The target was inosine-5'-monophosphate dehydrogenase from Picrophilus torridus, an enzyme of guanine nucleotide synthesis, represented here by what may be a single domain. The site was a mostly helical surface with adjoining loops.

Target sequence: MVLYAEDIMHRDNRVYDPDTDCLTASKIMSDERHGYIIIGKNGKPEGIITEWDLINKVLARNINPEGIKLKDIMSTNLISVSSKTPMDRIADIMAINGIRRLLVIENGKFLGVITSRDILRFFHDYVKDVVDIASKFGIR

Starting sequence of the 92-residue minibinder: QKKKLIEYYLRRAENVAKNFKKDPELGKKLQSIVKKIKNGDYEAAFELYDIAEEYDDDDDDDDDDDDDDEKYIEIMRLLLYVFMVLIVLFNQ

Backbone model:
Amino acid sequence: MVLYAEDIMHRDNRVYDPDTDCLTASKIMSDERHGYIIIGKNGKPEGIITEWDLINKVLARNINPEGIKLKDIMSTNLISVSSKTPMDRIADIMAINGIRRLLVIENGKFLGVITSRDILRFFHDYVKDVVDIASKFGIR
Amino acid sequence: QKKKLIEYYLRRAENVAKNFKKDPELGKKLQSIVKKIKNGDYEAAFELYDIAEEYDDDDDDDDDDDDDDEKYIEIMRLLLYVFMVLIVLFNQ
Repeated sequence: MVLYAEDIMHRDNRVYDPDTDCLTASKIMSDERHGYIIIGKNGKPEGIITEWDLINKVLARNINPEGIKLKDIMSTNLISVSSKTPMDRIADIMAINGIRRLLVIENGKFLGVITSRDILRFFHDYVKDVVDIASKFGIR
Repeated sequence: QKKKLIEYYLRRAENVAKNFKKDPELGKKLQSIVKKIKNGDYEAAFELYDIAEEYDDDDDDDDDDDDDDEKYIEIMRLLLYVFMVLIVLFNQ
């Protein structure tokens, strides 16, 4: 069995307007319980901002979040993989770049986001299957 | 072959656990988990999952400490090496 990016990604291709202010962005993150949002136009990602970015770049600097747009503080160095990128390669990319989130882009189309939590969920399910098999063999 | 892949990923997992400087007590626990898995105690992988989940602040946890992020990244590397060991062993 091989797990690919398309098997583990969260299929949410929403992008938010770069002219959105940071207060609005914080409400979106709070309402959707996401620690990040993807920024761009016409479905095309141009940047990412995290809750840490809002804390570090706005709140900790005593800047009014209504007065700052996402395009002014977003990260534009987006890291992406194709839908057929295998999971161990995804893990290496996350570790090498020190990131918890990857974009999945196929033929120029934004398909979704892979988070380390998605990988963790798949690990748990696989271990459960392994333990169930080993328990049957070893106990019965 | 499969034996060589298992040894490779086990060695990578052992190295991550041994070099876990940020929290020496956690590092000792991680080393114990890897040793248990190496010896066929696959339930120890749930202990690794529980540790990784404790540092996962992606949803409801607002604590974005940089030290916890570095711990989490290293724990996730360890977790993924263990995941690869289990896949090679059980996905025949």

All structures and changes in binding described here were predicted, not measured. Each step made two mutations in the parent, the best design up to that point. At the outset, the binder's third and fourth helices lay against a largely nonpolar target surface that included Leu120, Phe123, Tyr126 and Val127, while an aspartate-rich stretch between them approached the target's Arg100 and Arg117.

Step 1 changed binder Asp57 to Glu and Asn91 to Asp. Asp57 had grazed target Arg100, and Asn91 had packed against target Met1 and hydrogen-bonded to its backbone. The mutant looked no different in predicted binding and was set aside. Glu57 found no stable partner and Asp91 kept only the packing, while binder Tyr81 gained a hydrogen bond to target Asp92. The lost contacts were probably peripheral.

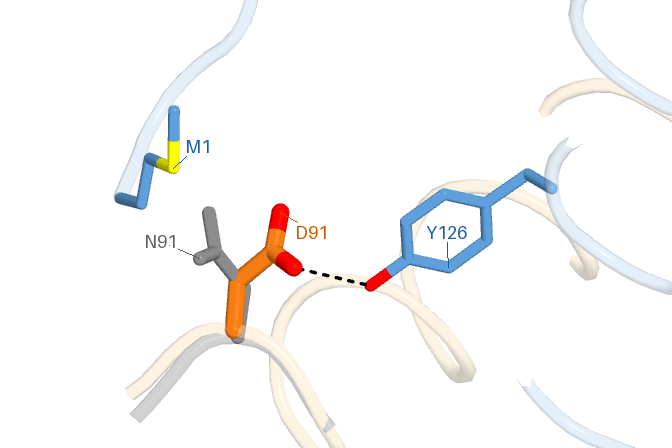
Binder Asn91 to Asp near target Met1 and Tyr126, with the old side chain gray, the new one orange and target residues blue. Only one of the repeated predictions is pictured each time, with dashes for its possible hydrogen bonds; the discussion ignores those that don't recur across predictions.

Step 2 changed binder Glu43, which rested on target Val131, to Gln, and Asp56, which paired with target Arg117 and touched Leu120, to Pro. The variant was predicted to bind about as tightly as the parent, which was retained. Gln43 stayed on Val131. Pro56 lost the salt bridge but formed a backbone hydrogen bond to target Arg100, and binder Asp60 reached target Trp52, suggesting that the loop could trade partners cheaply.

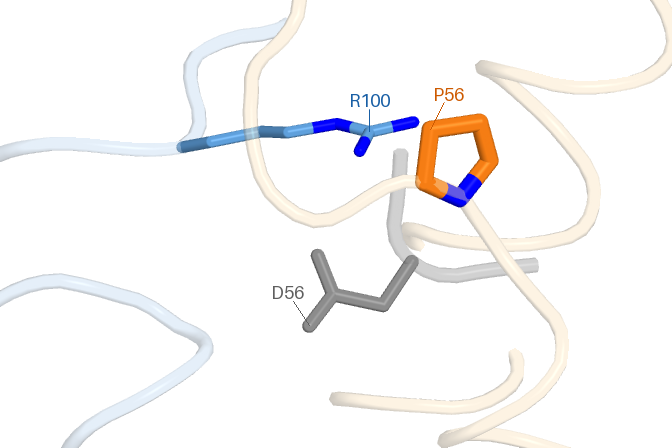
Binder Asp56 to Pro near target Arg100.

Step 3 changed binder Tyr49 to Phe and Arg77 to Ile. Tyr49 had lain against target Leu120, Phe123 and His124, and Arg77 against target Ala95. When the pair was modeled, the complex was strongly destabilized, and the variant was dropped. Phe49 kept its partners and added Val127, but Ile77 had none, and binder Tyr42 and Val82 lost target Val130 and Phe123, respectively. A short, branched side chain may not have spanned the gap at position 77, although either mutation could have been responsible.

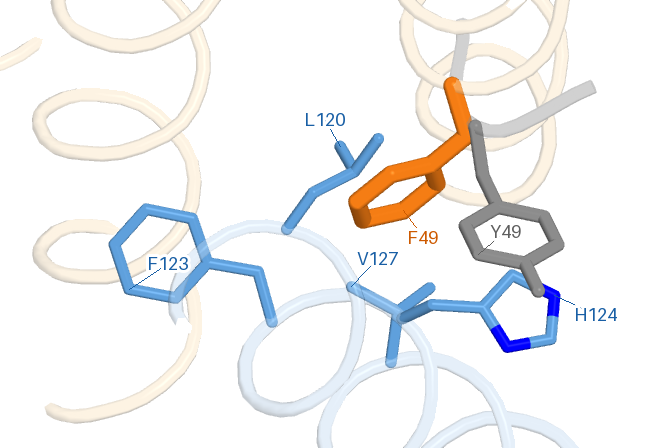
Binder Tyr49 to Phe among target Leu120, Phe123, His124 and Val127.

Step 4 changed binder Asp69 to Gly and Phe83 to Gln. Asp69 had formed a salt bridge with target Arg100, and Phe83 had sat among target Leu3, Met87, Phe122, Phe123 and Tyr126. In the prediction the mutant came out level, so the parent stood. Gly69 hardly reached Arg100, and Gln83 retained Met87, Phe123 and Tyr126. New polar links from binder Arg12 and Tyr81 to target Asp92 may have offset the losses.

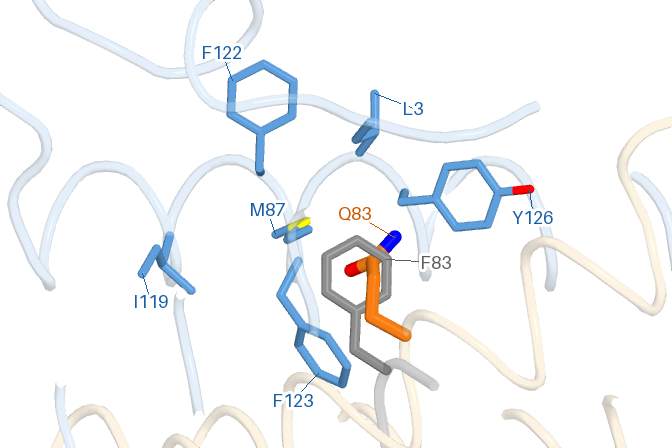
Binder Phe83 to Gln beside target Leu3, Met87, Phe122, Phe123 and Tyr126.

Step 5 changed binder Asp69, the partner of target Arg100, to Met, and Val82, which touched target Phe123, to Ala. The variant was predicted to bind less tightly and was discarded. Met69 lay along Arg100 without a charge pair, Ala82 fell short of the target, and neighboring nonpolar contacts shifted. Since step 4 had tolerated losing the salt bridge, thinner packing on Phe123 was a plausible but unproven cause.

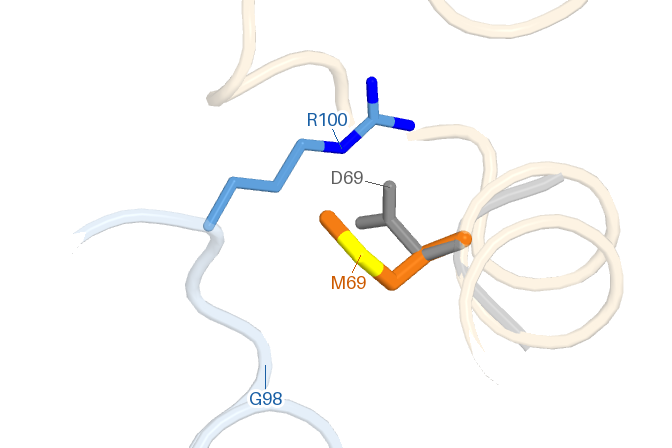
Binder Asp69 to Met near target Gly98 and Arg100.

Step 6 changed binder Glu43 to Phe and Ala45 to Tyr. Glu43 had touched target Val131, and Ala45 had fitted against target Phe123 and Val127. The modeled complex was greatly destabilized, and the mutations were not kept. No reliable binding arrangement emerged, so the new contacts were unknown. A tyrosine in a space occupied by alanine may have pushed the helices apart.

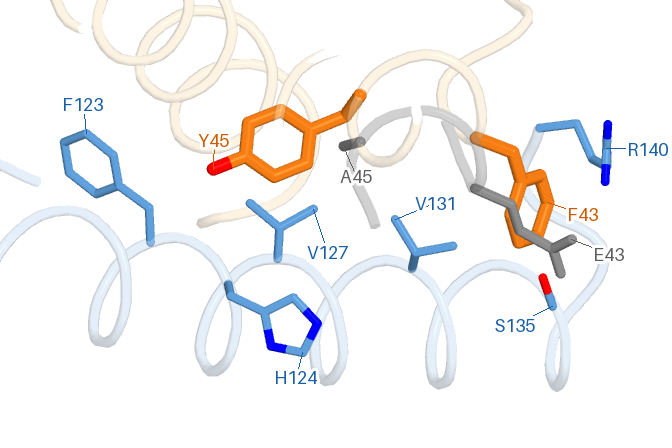
Binder Ala45 to Tyr and Glu43 to Phe with target Phe123, His124, Val127 and Val131.

Step 7 changed binder Leu86, which lay on target Tyr126, to Ala, and Phe90, which lay on target Val130, to Gln. The mutant looked like a large step backward in predicted binding and was dropped. Its position on the target was uncertain. Shrinking one side chain and making the other polar probably removed too much nonpolar surface from the end of the fourth helix.

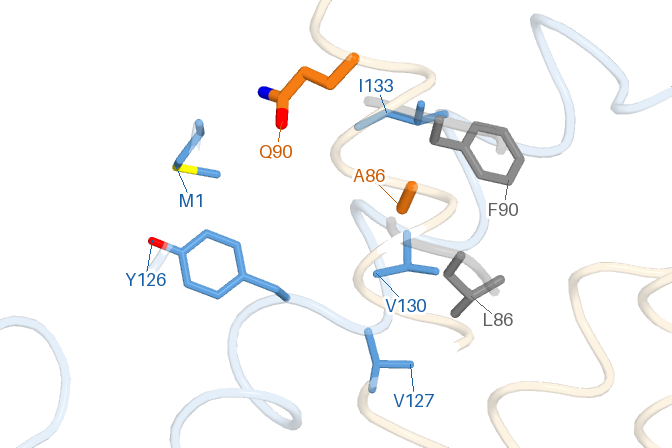
Binder Leu86 to Ala and Phe90 to Gln with target Tyr126, Val127, Val130 and Ile133.

Step 8 changed binder Asp60 to Ser and Asp66 to Ala, two loop residues without a consistent target contact. The variant was expected to bind much as the parent did and was not adopted. Ser60 brushed target Glu51 and Trp52, and Ala66 remained unengaged, so these charges apparently contributed little.

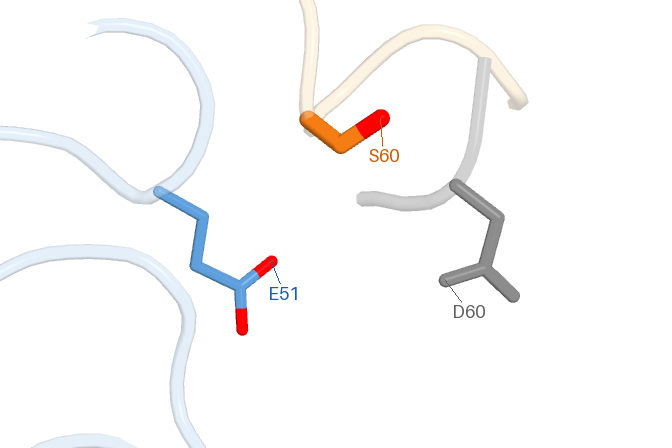
Binder Asp60 to Ser near target Glu51.

Step 9 changed binder Leu79 to Lys and Ile87 to Phe. They had packed against target Phe123 and Tyr126, respectively. When the mutations were modeled, the complex was severely destabilized, and the parent was retained. The binder could not be placed with confidence. Burying a lysine charge against Phe123 would be costly, though the bulkier Phe87 might also have interfered.

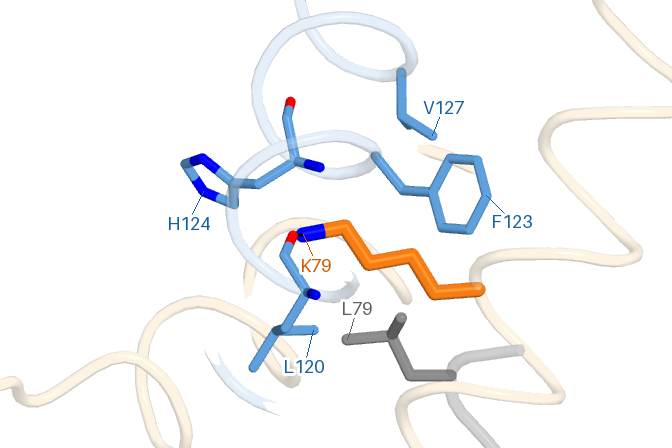
Binder Leu79 to Lys with target Leu120, Phe123, His124 and Val127.

Step 10 changed binder Glu43, on target Val131, to Lys, and Leu86, on target Tyr126, to Phe. The mutant appeared to be a wash in predicted binding and was set aside. Lys43 still touched Val131, suggesting that charge mattered little there. Phe86 kept Tyr126 and added Val127, while binder Tyr42 lost target Val130, so the gain and loss may have canceled.

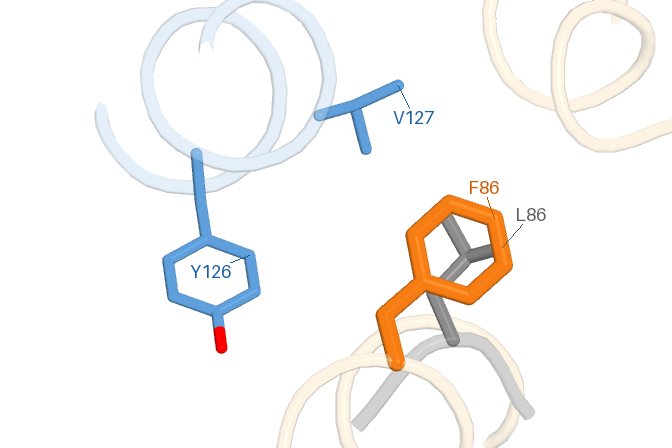
Binder Leu86 to Phe beside target Tyr126 and Val127.

Step 11 changed binder Asp69 to His and Ile73 to Leu. Asp69 had paired with target Arg100, and Ile73 had touched target Ala95. The variant was predicted to bind more tightly and became the parent. His69 packed against Arg100 and hydrogen-bonded to the backbone of target Gly98, and Leu73 spread across target Met94, Ala95 and Gly98. Both seemed to fit this helix end and loop more closely, and neither could be credited alone. The bond from binder Tyr81 to target Asp92 also appeared, as it had in steps 1 and 4 without a net gain.

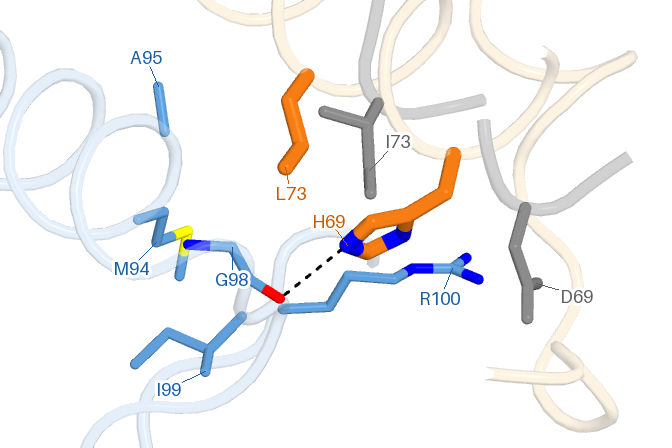
Binder Ile73 to Leu and Asp69 to His beside target Met94, Ala95, Gly98 and Arg100.

Step 12 changed binder Tyr49 to His and Asp60 to Tyr. Tyr49 had contacted target Leu120, Phe123 and His124, and in the new parent Asp60 had formed a salt bridge with target Arg100. The modeled complex was essentially unaffected, and neither mutation was carried forward. His49 kept the same partners, so a smaller ring evidently could serve. Tyr60 exchanged the salt bridge for packing on target Trp52.

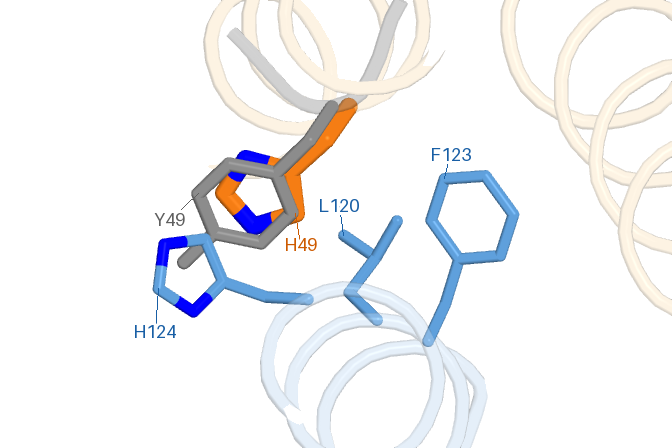
Binder Tyr49 to His among target Leu120, Phe123 and His124.

Step 13 changed binder Arg77 to Glu and Leu79 to Thr. Arg77 had paired with target Asp92 and rested on Ala95, and Leu79 had touched target Phe123. The mutant looked like a setback in predicted binding and was discarded. Glu77 and Thr79 kept the packing partners, but the salt bridge vanished and binder Leu73 slipped off target Met94 and Ala95. Repulsion between Glu77 and Asp92, or threonine's smaller nonpolar surface, could have accounted for this.

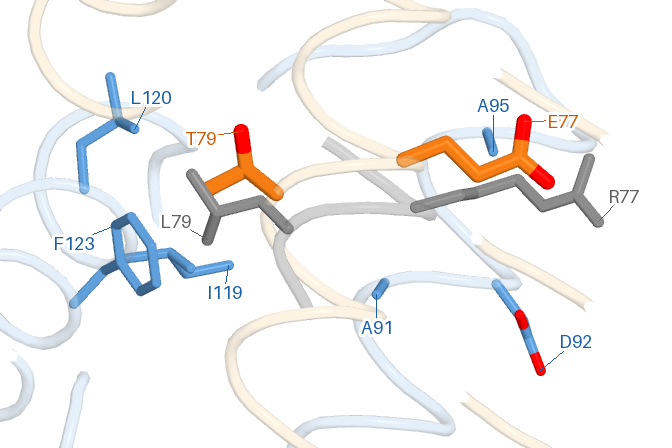
Binder Arg77 to Glu and Leu79 to Thr with target Asp92, Ala95 and Phe123.

Step 14 changed binder Asp60, paired with target Arg100, to Ala, and Phe83, which lay among target Leu3, Met87, Phe122, Phe123 and Tyr126, to His. Predicted binding was about as tight as that of the parent, which remained in place. Ala60 touched Arg100 and made a backbone hydrogen bond to target Arg101. His83, like glutamine earlier, held Met87, Phe123 and Tyr126, suggesting that the reach to Leu3 and Phe122 was dispensable.

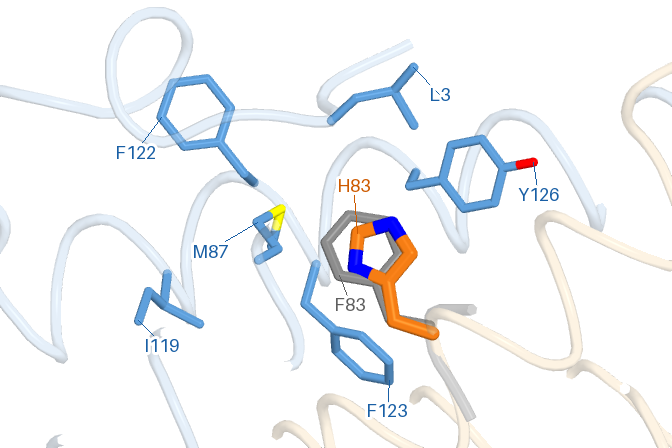
Binder Phe83 to His beside target Leu3, Met87, Phe122, Phe123 and Tyr126.

Step 15 changed binder Tyr49 to His and Leu80 to Ala. Tyr49 had packed against target Leu120, Phe123 and His124, and Leu80 against target Met87, Ala91 and Ile119. When this pair was modeled, the complex was strongly stabilized, and the variant became the parent. His49 kept the same partners, whereas Ala80 only grazed target Met87, Asp88 and Ala91. Binder Arg77 and Tyr81 now packed against target Asp92, and binder Asp60 paired with target Arg101, although binder Asp56 left target Leu120. Removing leucine's bulk may have let the fourth helix settle closer. The neutral result with His49 in step 12 pointed toward Ala80, but neither mutation was tested alone.

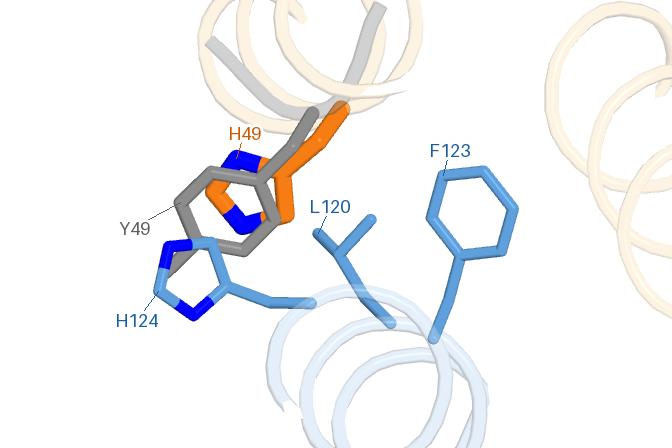
Binder Tyr49 to His with target Leu120, Phe123 and His124.

Step 16 changed binder His49 to Met and Ala80 to Ser. His49 had contacted target Leu120, Phe123 and His124, and Ala80 had lightly touched target Met87, Asp88 and Ala91. The mutant looked weaker in the prediction and was dropped. Met49 added target Val127 and Ser80 packed against Asp88, but binder Val82, Met84 and Leu86 lost target Phe123, Met87 and Tyr126, respectively. Binder Asp60 also approached the like-charged target Glu51. Either mutation may have nudged the fourth helix out of place.

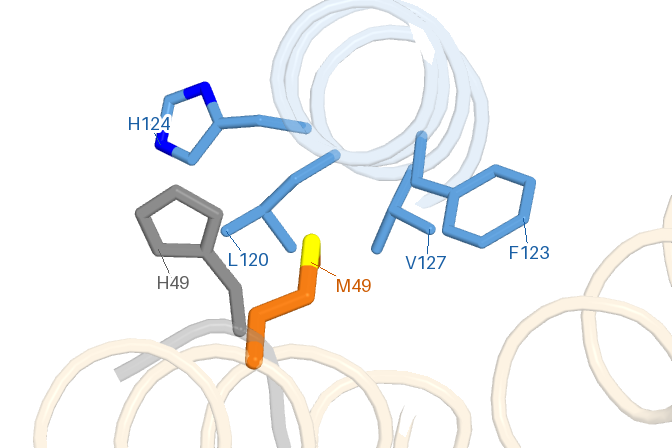
Binder His49 to Met among target Leu120, Phe123, His124 and Val127.

Step 17 changed binder Leu73 to Tyr and Met76 to Ser. Leu73 had covered target Met94, Ala95 and Gly98, and Met76 had reached target Ser116, Ile119 and Leu120. The variant was predicted to bind far less tightly and was not kept. Tyr73 extended to target Ile99 and Arg100 and hydrogen-bonded to the Gly98 and Ile99 backbone, but Ser76 merely brushed target Ala91. The added bonds probably could not repay the lost methionine packing, though crowding by tyrosine was not excluded.

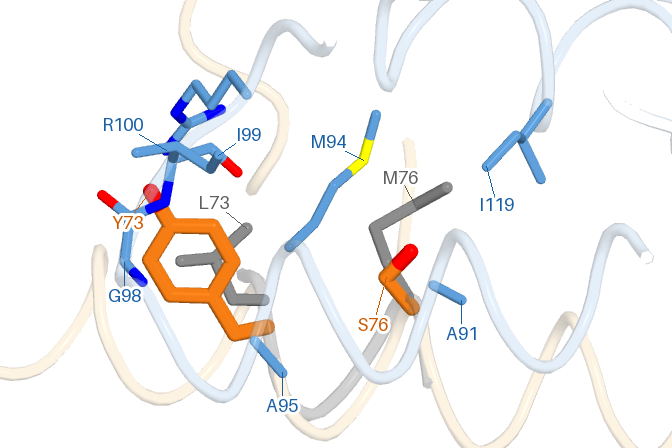
Binder Leu73 to Tyr and Met76 to Ser with target Ala91, Met94, Gly98, Ile99, Arg100 and Ile119.

The best design came from step 15 and carried Tyr49 to His, Asp69 to His, Ile73 to Leu and Leu80 to Ala. Its interface was modeled with confidence, and its predicted binding was far better than that of the starting design.

Final sequence: QKKKLIEYYLRRAENVAKNFKKDPELGKKLQSIVKKIKNGDYEAAFELHDIAEEYDDDDDDDDDDDDDHEKYLEIMRLLAYVFMVLIVLFNQ

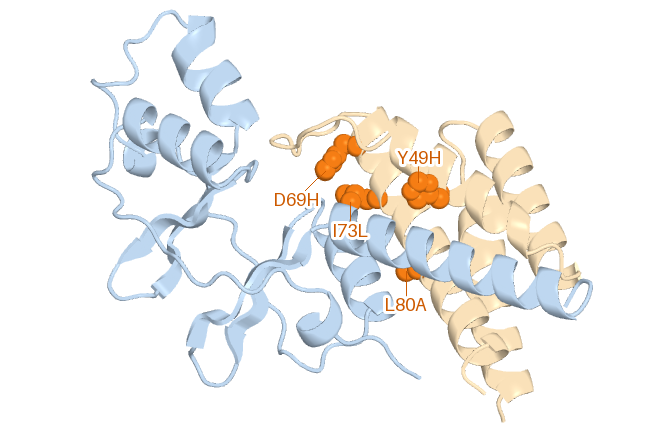
The final complex, with the target pale blue, the binder pale orange and the side chains that differ from the start as orange spheres.

The predictions favored a binder that covered the target's nonpolar helical face from Ile119 to Val131 with side chains of well-matched size. That meant a small residue at binder position 45, histidine or tyrosine at 49, and nonpolar residues such as Phe46, Met76, Leu79, Val82, Leu86 and Phe90. Along the neighboring target helix and loop, they favored binder His69 with Leu73 around target Gly98, alanine at 80 in combination with His49, and Arg77 and Tyr81 facing target Asp92. Binder position 83 accepted glutamine or histidine, position 43 accepted either charge, and the acidic loop tolerated several substitutions.

Because mutations came in pairs, the features to avoid were inferences: bulk at binder position 45, charge at 79, an acidic or short side chain at 77, and small or polar replacements for the nonpolar residues at 76, 82, 86 and 90. Overall, the predictions favored a close fit of both helices over extra contacts at any single position.